Target, a putative pterin-4-alpha-carbinolamine dehydratase from Betaproteobacteria: MSKPNTLAQDFDFAKVLPEWRVNLDTQELERVFVFKDFKRAFEFMTLCADFAEQLDHHPDWSNAWNKVSVRLSTHSMKALTELDITMACTMDQFALKVSA

Starting nanobody (VHH): DVQLVESGGGLVQAGGSLRLSCAASGFTSGDLGMYWGRQAPGKGREWVSDILAFDGRTYYASSVKGRFTISRDNAKNTLYLQMNNLKPEDTALYYCVKTYRDSGGITNIVWGQGTQVTVSS

A model of the two together, with the target as the first chain:
């Protein structure tokens, strides 16, 4: 298992990830992505899955029709890490790609 | 206004190399990342590679991994795609994309016009 970098205590989630909810009690990042239709939602999940495999960091997520609900955490660290930020930023970018 | 101009495309024999450039101008703060896409004749758009603003992490579509390298020179506001061991199936219009958040908090997506890459057998 690679050792992910810990986040600075004053990491500015609102600046980097304004669309994500930060739950510090559970140490999770949460966002619901809403797409035009199921095809777009599934395309988004397909891109994210490939990225998650390359990063070796996977979301806890579900899909209902045009919505993808996502929770990110680093279980081995029992905390949010740089990997969670990288995944969240990438998912934001993939959502933009698919919706373009 | 943010503008993207691609260059470096052309005709190359299979096994050859090309380096694409995407010059960006008119930038404000709030950089989120950049990526390369391509569209081959008769096919849908395909994601090729991206580079994340947050930590510079790069990712590649499986079809190009090991052959293509994305990089970015922030001082020149230029994105690059080094393409090695080119194959006829790499023939496509290659376009760069930039995403950023403006001062009003609005996420913007900017597309380049594209540069043609043609790989002959």

The site was mostly helical, centered on the target stretch from Ile85 to Lys97, with Phe51 and Gln54 on a neighboring helix and Pro18 and Glu19 in a loop. In the starting design, CDR2 lay against target Phe51, Thr86 and Cys89, while CDR3 reached Gln93, Leu96 and the loop. Binder Tyr35, Trp47 and Asp50 gathered around target Lys97.

All structures and changes in binding came from computation, and none was measured. Numbering runs sequentially along each chain and follows no antibody scheme.

## Trial 1: R57S

R57S, in CDR2, was strongly favored by the calculation and became the running best. Arginine had rested against target Leu55 and Thr86, whereas serine only grazed Thr86. Binder Arg101 also lost its salt bridge to target Glu19. These losses do not explain the gain, though the long, charged arginine may have been costly to accommodate.

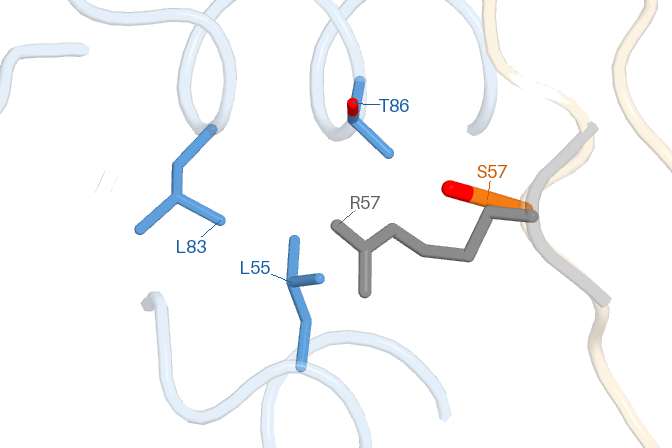
R57S, with the old side chain in gray, the new one in orange, and target Leu55, Leu83 and Thr86 in blue. Throughout, dashed lines are the polar contacts of just the one model drawn; only those that persist from model to model count as bonds in the text.

## Trial 2: R101F

Computed binding fell sharply with R101F in CDR3. Arginine had lain against target Pro18, but the variant could not be placed reliably on the target. A side chain with no polar group may have been a poor match beside this loop.

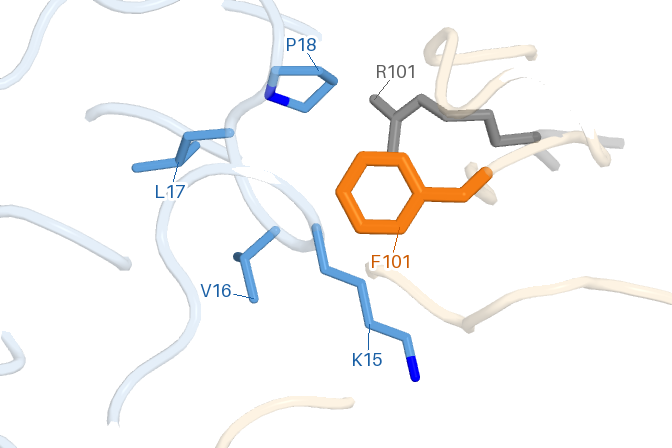
R101F beside target Lys15, Val16, Leu17 and Pro18.

## Trial 3: G33V

The calculation heavily disfavored G33V in CDR1. Glycine had just brushed target Gln93, and with valine the binding arrangement became uncertain. There was probably little room for a branched side chain so near the helix.

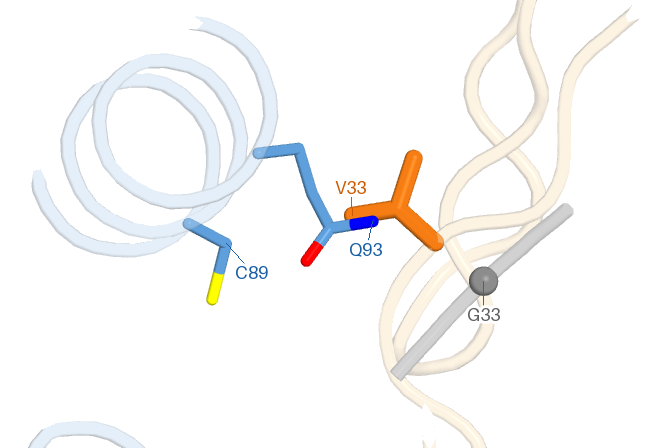
G33V laid onto the earlier design's pose, near target Cys89 and Gln93.

## Trial 4: Y59I

With Y59I in CDR2, computed binding went far down. Tyrosine had contacted target Asp50, Phe51 and Phe94 and hydrogen-bonded to that aspartate; isoleucine kept only Phe51. Binder Trp47 picked up target Phe94, but binder Asp55 lost its hydrogen bond to target Thr86. The shorter, nonpolar side chain apparently could not serve a patch both aromatic and acidic.

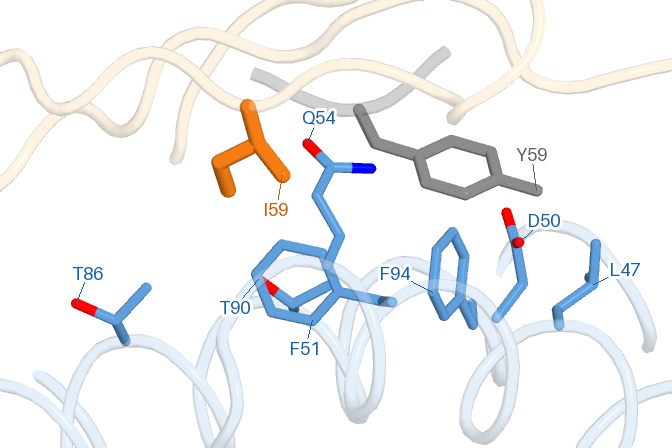
Y59I among target residues including Asp50, Phe51, Thr86 and Phe94.

## Trial 5: Y35L

Y35L, in CDR1, was strongly disfavored by the calculation. Tyrosine had leaned on target Lys97, and the leucine variant yielded no dependable complex. A flat ring can support the long hydrocarbon stem of a lysine, which leucine may have done less well.

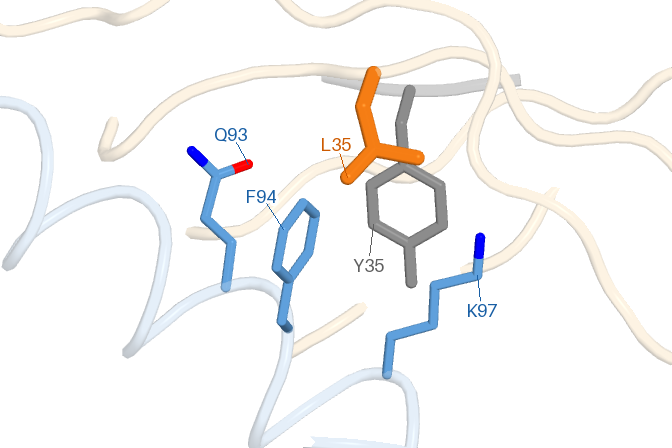
Y35L with target Gln93, Phe94 and Lys97.

## Trial 6: Y59N

The CDR2 substitution Y59N brought a large drop in computed binding. Tyrosine's contacts with target Asp50, Phe51 and Phe94 gave way to an unresolved placement. Since asparagine can form hydrogen bonds and isoleucine is hydrophobic, the two results suggested that neither property sufficed without the ring's reach.

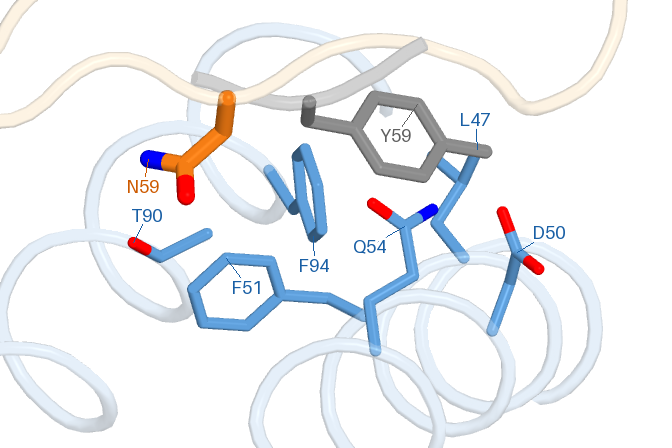
Y59N facing target Leu47, Asp50, Phe51 and Phe94.

## Trial 7: T107F

Computed binding dropped steeply when T107F was made in CDR3. Threonine had sat against target Leu96, while the variant had no trustworthy position on the target. Although phenylalanine often pairs well with leucine, its bulk may have exceeded the space available.

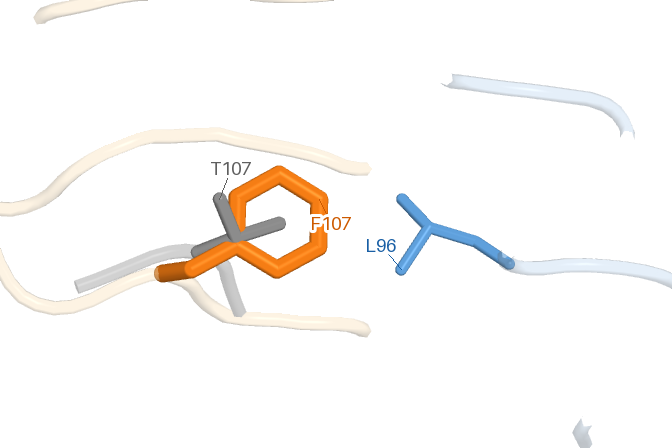
T107F superimposed on the earlier design's pose, beside target Leu96.

## Trial 8: F54Y

Computed binding went up with F54Y in CDR2, which joined R57S in the running best. The ring kept its contacts with target Phe11, Ile85 and Cys89, added Val16 and Glu82, and gained a hydrogen bond to Glu82. In this background, tyrosine seemed to suit a hydrophobic patch with an acidic rim.

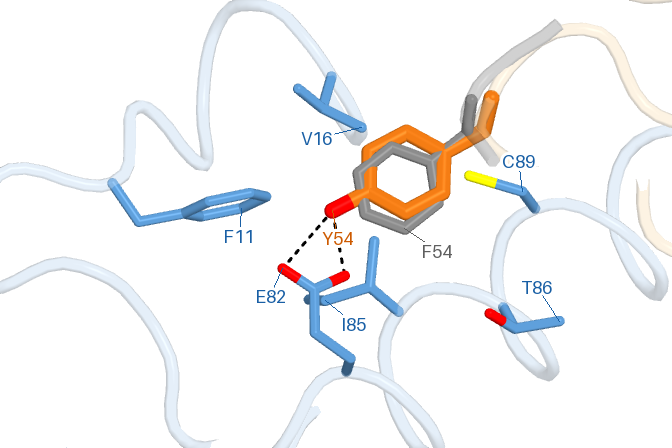
F54Y surrounded by target Phe11, Val16, Glu82, Ile85 and Cys89.

## Trial 9: G33D

G33D, in CDR1, left computed binding far below that of the running best. Aspartate pressed against target Gln93, which glycine had only skimmed, so more contact was no advantage. Together with valine, this pointed to a need for glycine's small size or backbone freedom.

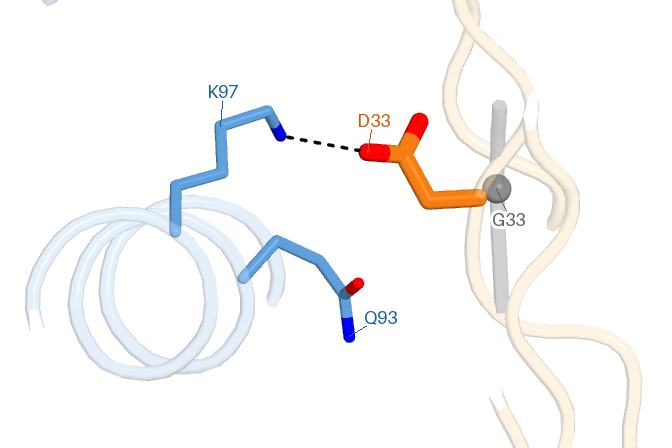
G33D next to target Gln93 and Lys97.

## Trial 10: Y100F

Computed binding was essentially unchanged by Y100F in CDR3, and the substitution was not kept. Neither ring touched the target consistently, which probably made the hydroxyl dispensable. Elsewhere, target Gln54 gained a backbone hydrogen bond with binder Thr58 and lost its contact with binder Tyr59.

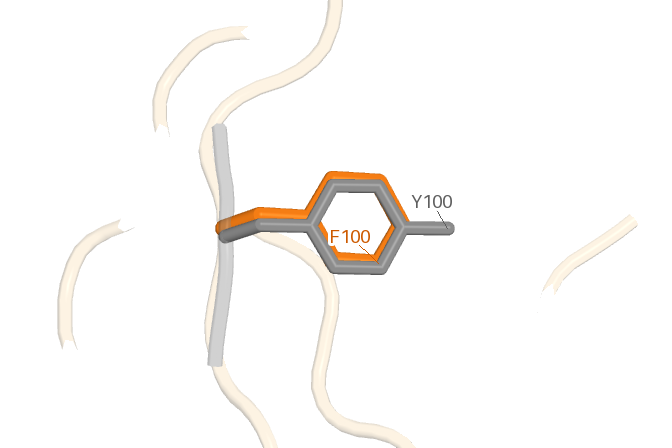
Y100F, with no target residue near enough to be drawn.

## Trial 11: R101Y

The calculation favored R101Y in CDR3, and it was carried forward with R57S and F54Y. Tyrosine preserved arginine's contact with target Pro18 and added a hydrogen bond to target Asp92. Binder Leu32 also settled against target Cys89, Asp92 and Gln93, while binder Tyr59 lost touch with target Gln54. The contrast with phenylalanine suggested that the hydroxyl mattered, although that variant had been tested without F54Y.

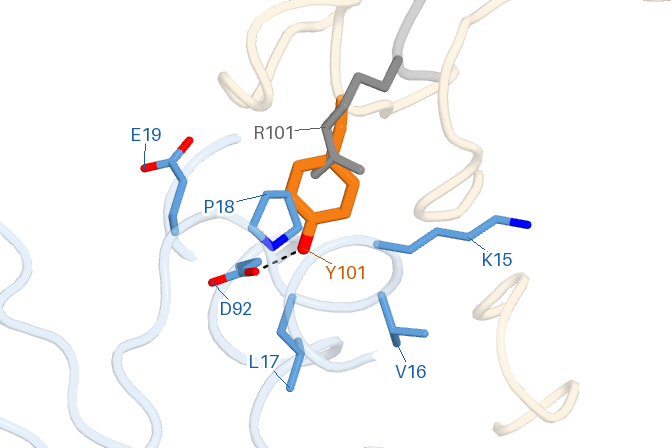
R101Y with target Pro18, Glu19 and Asp92.

## Trial 12: Y35E

Y35E in CDR1 sent computed binding sharply down. It removed the ring that had met target Lys97, and no reliable arrangement emerged. Glutamate might seem a natural partner for lysine, but binder Asp50 already supplied a salt bridge, and a second acid probably could not replace the packing.

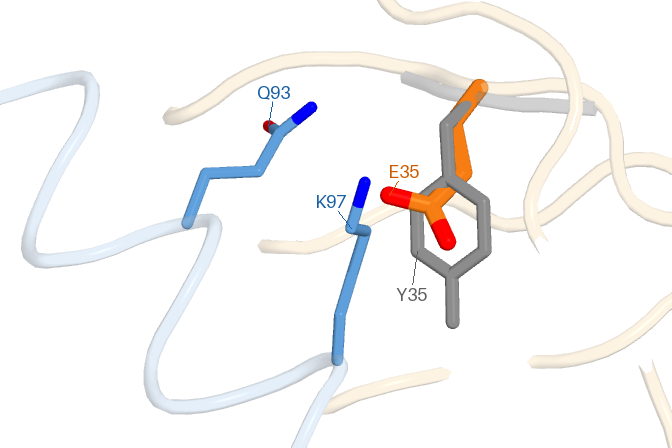
Y35E placed on the earlier design's pose, near target Gln93 and Lys97.

## Trial 13: Y54F

The CDR2 reversion Y54F made little difference to computed binding, so the running best retained tyrosine. Phenylalanine still touched target Phe11, Glu82 and Ile85, but gave up Val16, Cys89 and the hydrogen bond to Glu82. The contacts do not explain why this cost so little; the hydroxyl may have mattered less once R101Y was present.

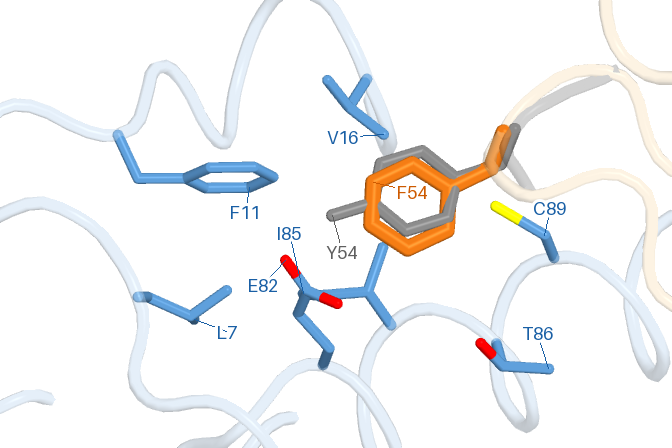
Y54F amid target Phe11, Val16, Glu82, Ile85 and Cys89.

## Trial 14: G105Y

G105Y, in CDR3, was disfavored by the calculation by a wide margin. Glycine had made only glancing contact with target Pro18 and Glu19, and the tyrosine variant's position was left in doubt. A large ring may have crowded the target loop or reshaped CDR3.

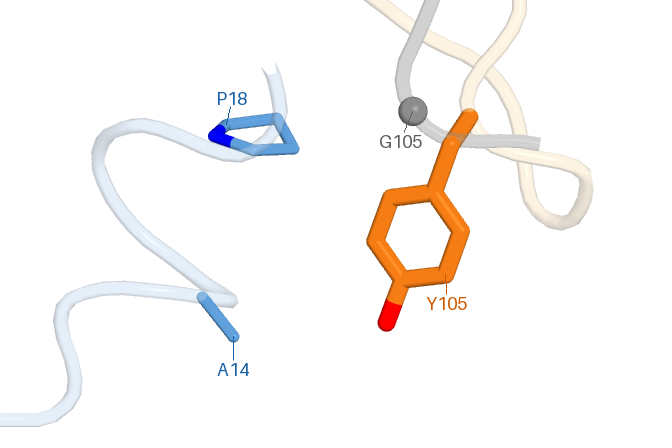
G105Y overlaid on the earlier design's pose, with target Ala14 and Pro18.

## Trial 15: G105V

A large fall in computed binding also followed G105V. Where glycine had lightly touched target Pro18 and Glu19, valine gave no well-defined complex. With two quite different side chains faring poorly, this part of CDR3 seemed to depend on the clearance or backbone angles that glycine allows.

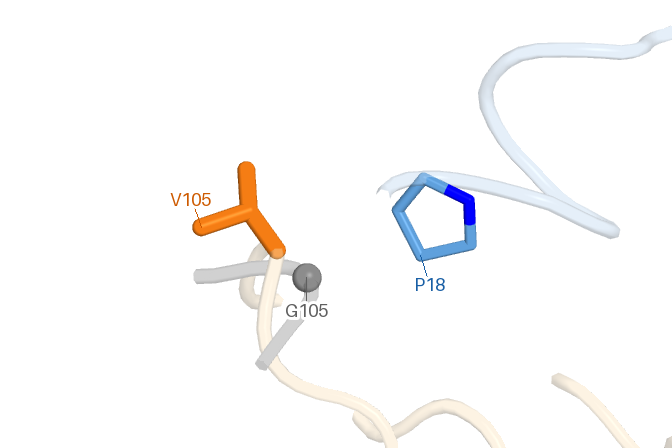
G105V close to target Pro18.

## Trial 16: L52T

The calculation strongly disfavored L52T in CDR2. Leucine had nestled against target Cys89, Thr90 and Gln93, whereas the variant could not be positioned with confidence. Shorter and more polar, threonine probably failed to cover that stretch of helix.

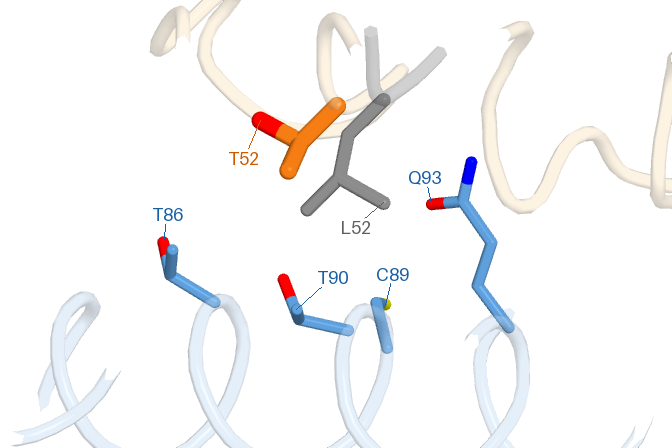
L52T opposite target Thr86, Cys89, Thr90 and Gln93.

## Trial 17: Y35T

Computed binding went down greatly with Y35T in CDR1. Threonine still touched target Lys97, but target Gln93 lost its hydrogen bonds with binder Met34 and Asp50, and binder Trp47 lost contact with target Val98. Tyrosine thus appeared to support the surrounding interface as well as the lysine, which would also fit the leucine and glutamate results.

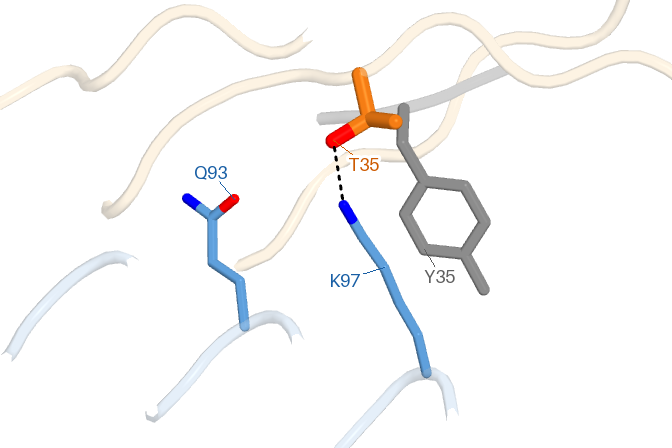
Y35T alongside target Gln93 and Lys97.

## The overall best and the target's preferences

The best design in the series was R57S+F54Y+R101Y. Its computed binding was far above that of the start, and its interface was predicted with confidence.

Final sequence: DVQLVESGGGLVQAGGSLRLSCAASGFTSGDLGMYWGRQAPGKGREWVSDILAYDGSTYYASSVKGRFTISRDNAKNTLYLQMNNLKPEDTALYYCVKTYYDSGGITNIVWGQGTQVTVSS

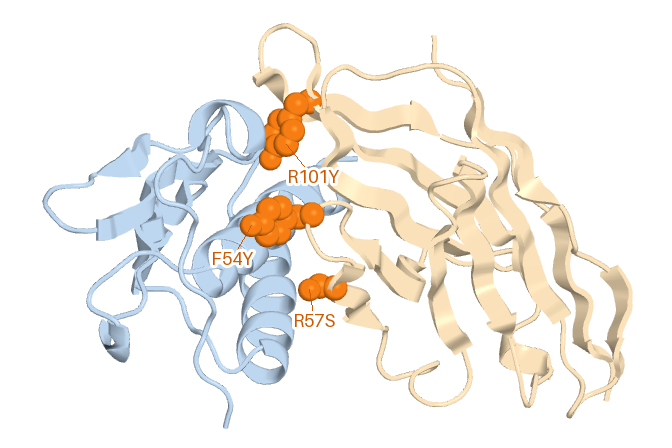
The whole final complex, with the target in pale blue, the binder in pale orange and the side chains that differ from the start as orange spheres.

The predictions favored a binder that fitted closely along the target's central helix. Binder Tyr35, Trp47 and Asp50 offered target Lys97 aromatic packing and an opposite charge. Binder Leu32 and Leu52 covered target Cys89 and Gln93, and that glutamine also hydrogen-bonded with binder Asp50, Thr99 and the Met34 backbone. Of these binder positions, only 35 and 52 were varied, and they preferred tyrosine and leucine, respectively.

Around that core, the calculation favored tyrosine where hydrophobic surface adjoined an acidic residue. Binder Tyr59 paired with target Phe51, Phe94 and Asp50, and binder Tyr101 with target Pro18 and Asp92. Binder Tyr54 did likewise with target Phe11, Ile85 and Glu82, although phenylalanine served about equally in the final background. Small side chains were preferred at other binder positions: serine at 57, threonine at 107, and glycine at 33 and 105.

The predictions argued against filling either glycine position, placing bulk at 57 or 107, making 52 shorter and polar, removing the ring at 35 or 59, or using a ring without a hydroxyl at 101.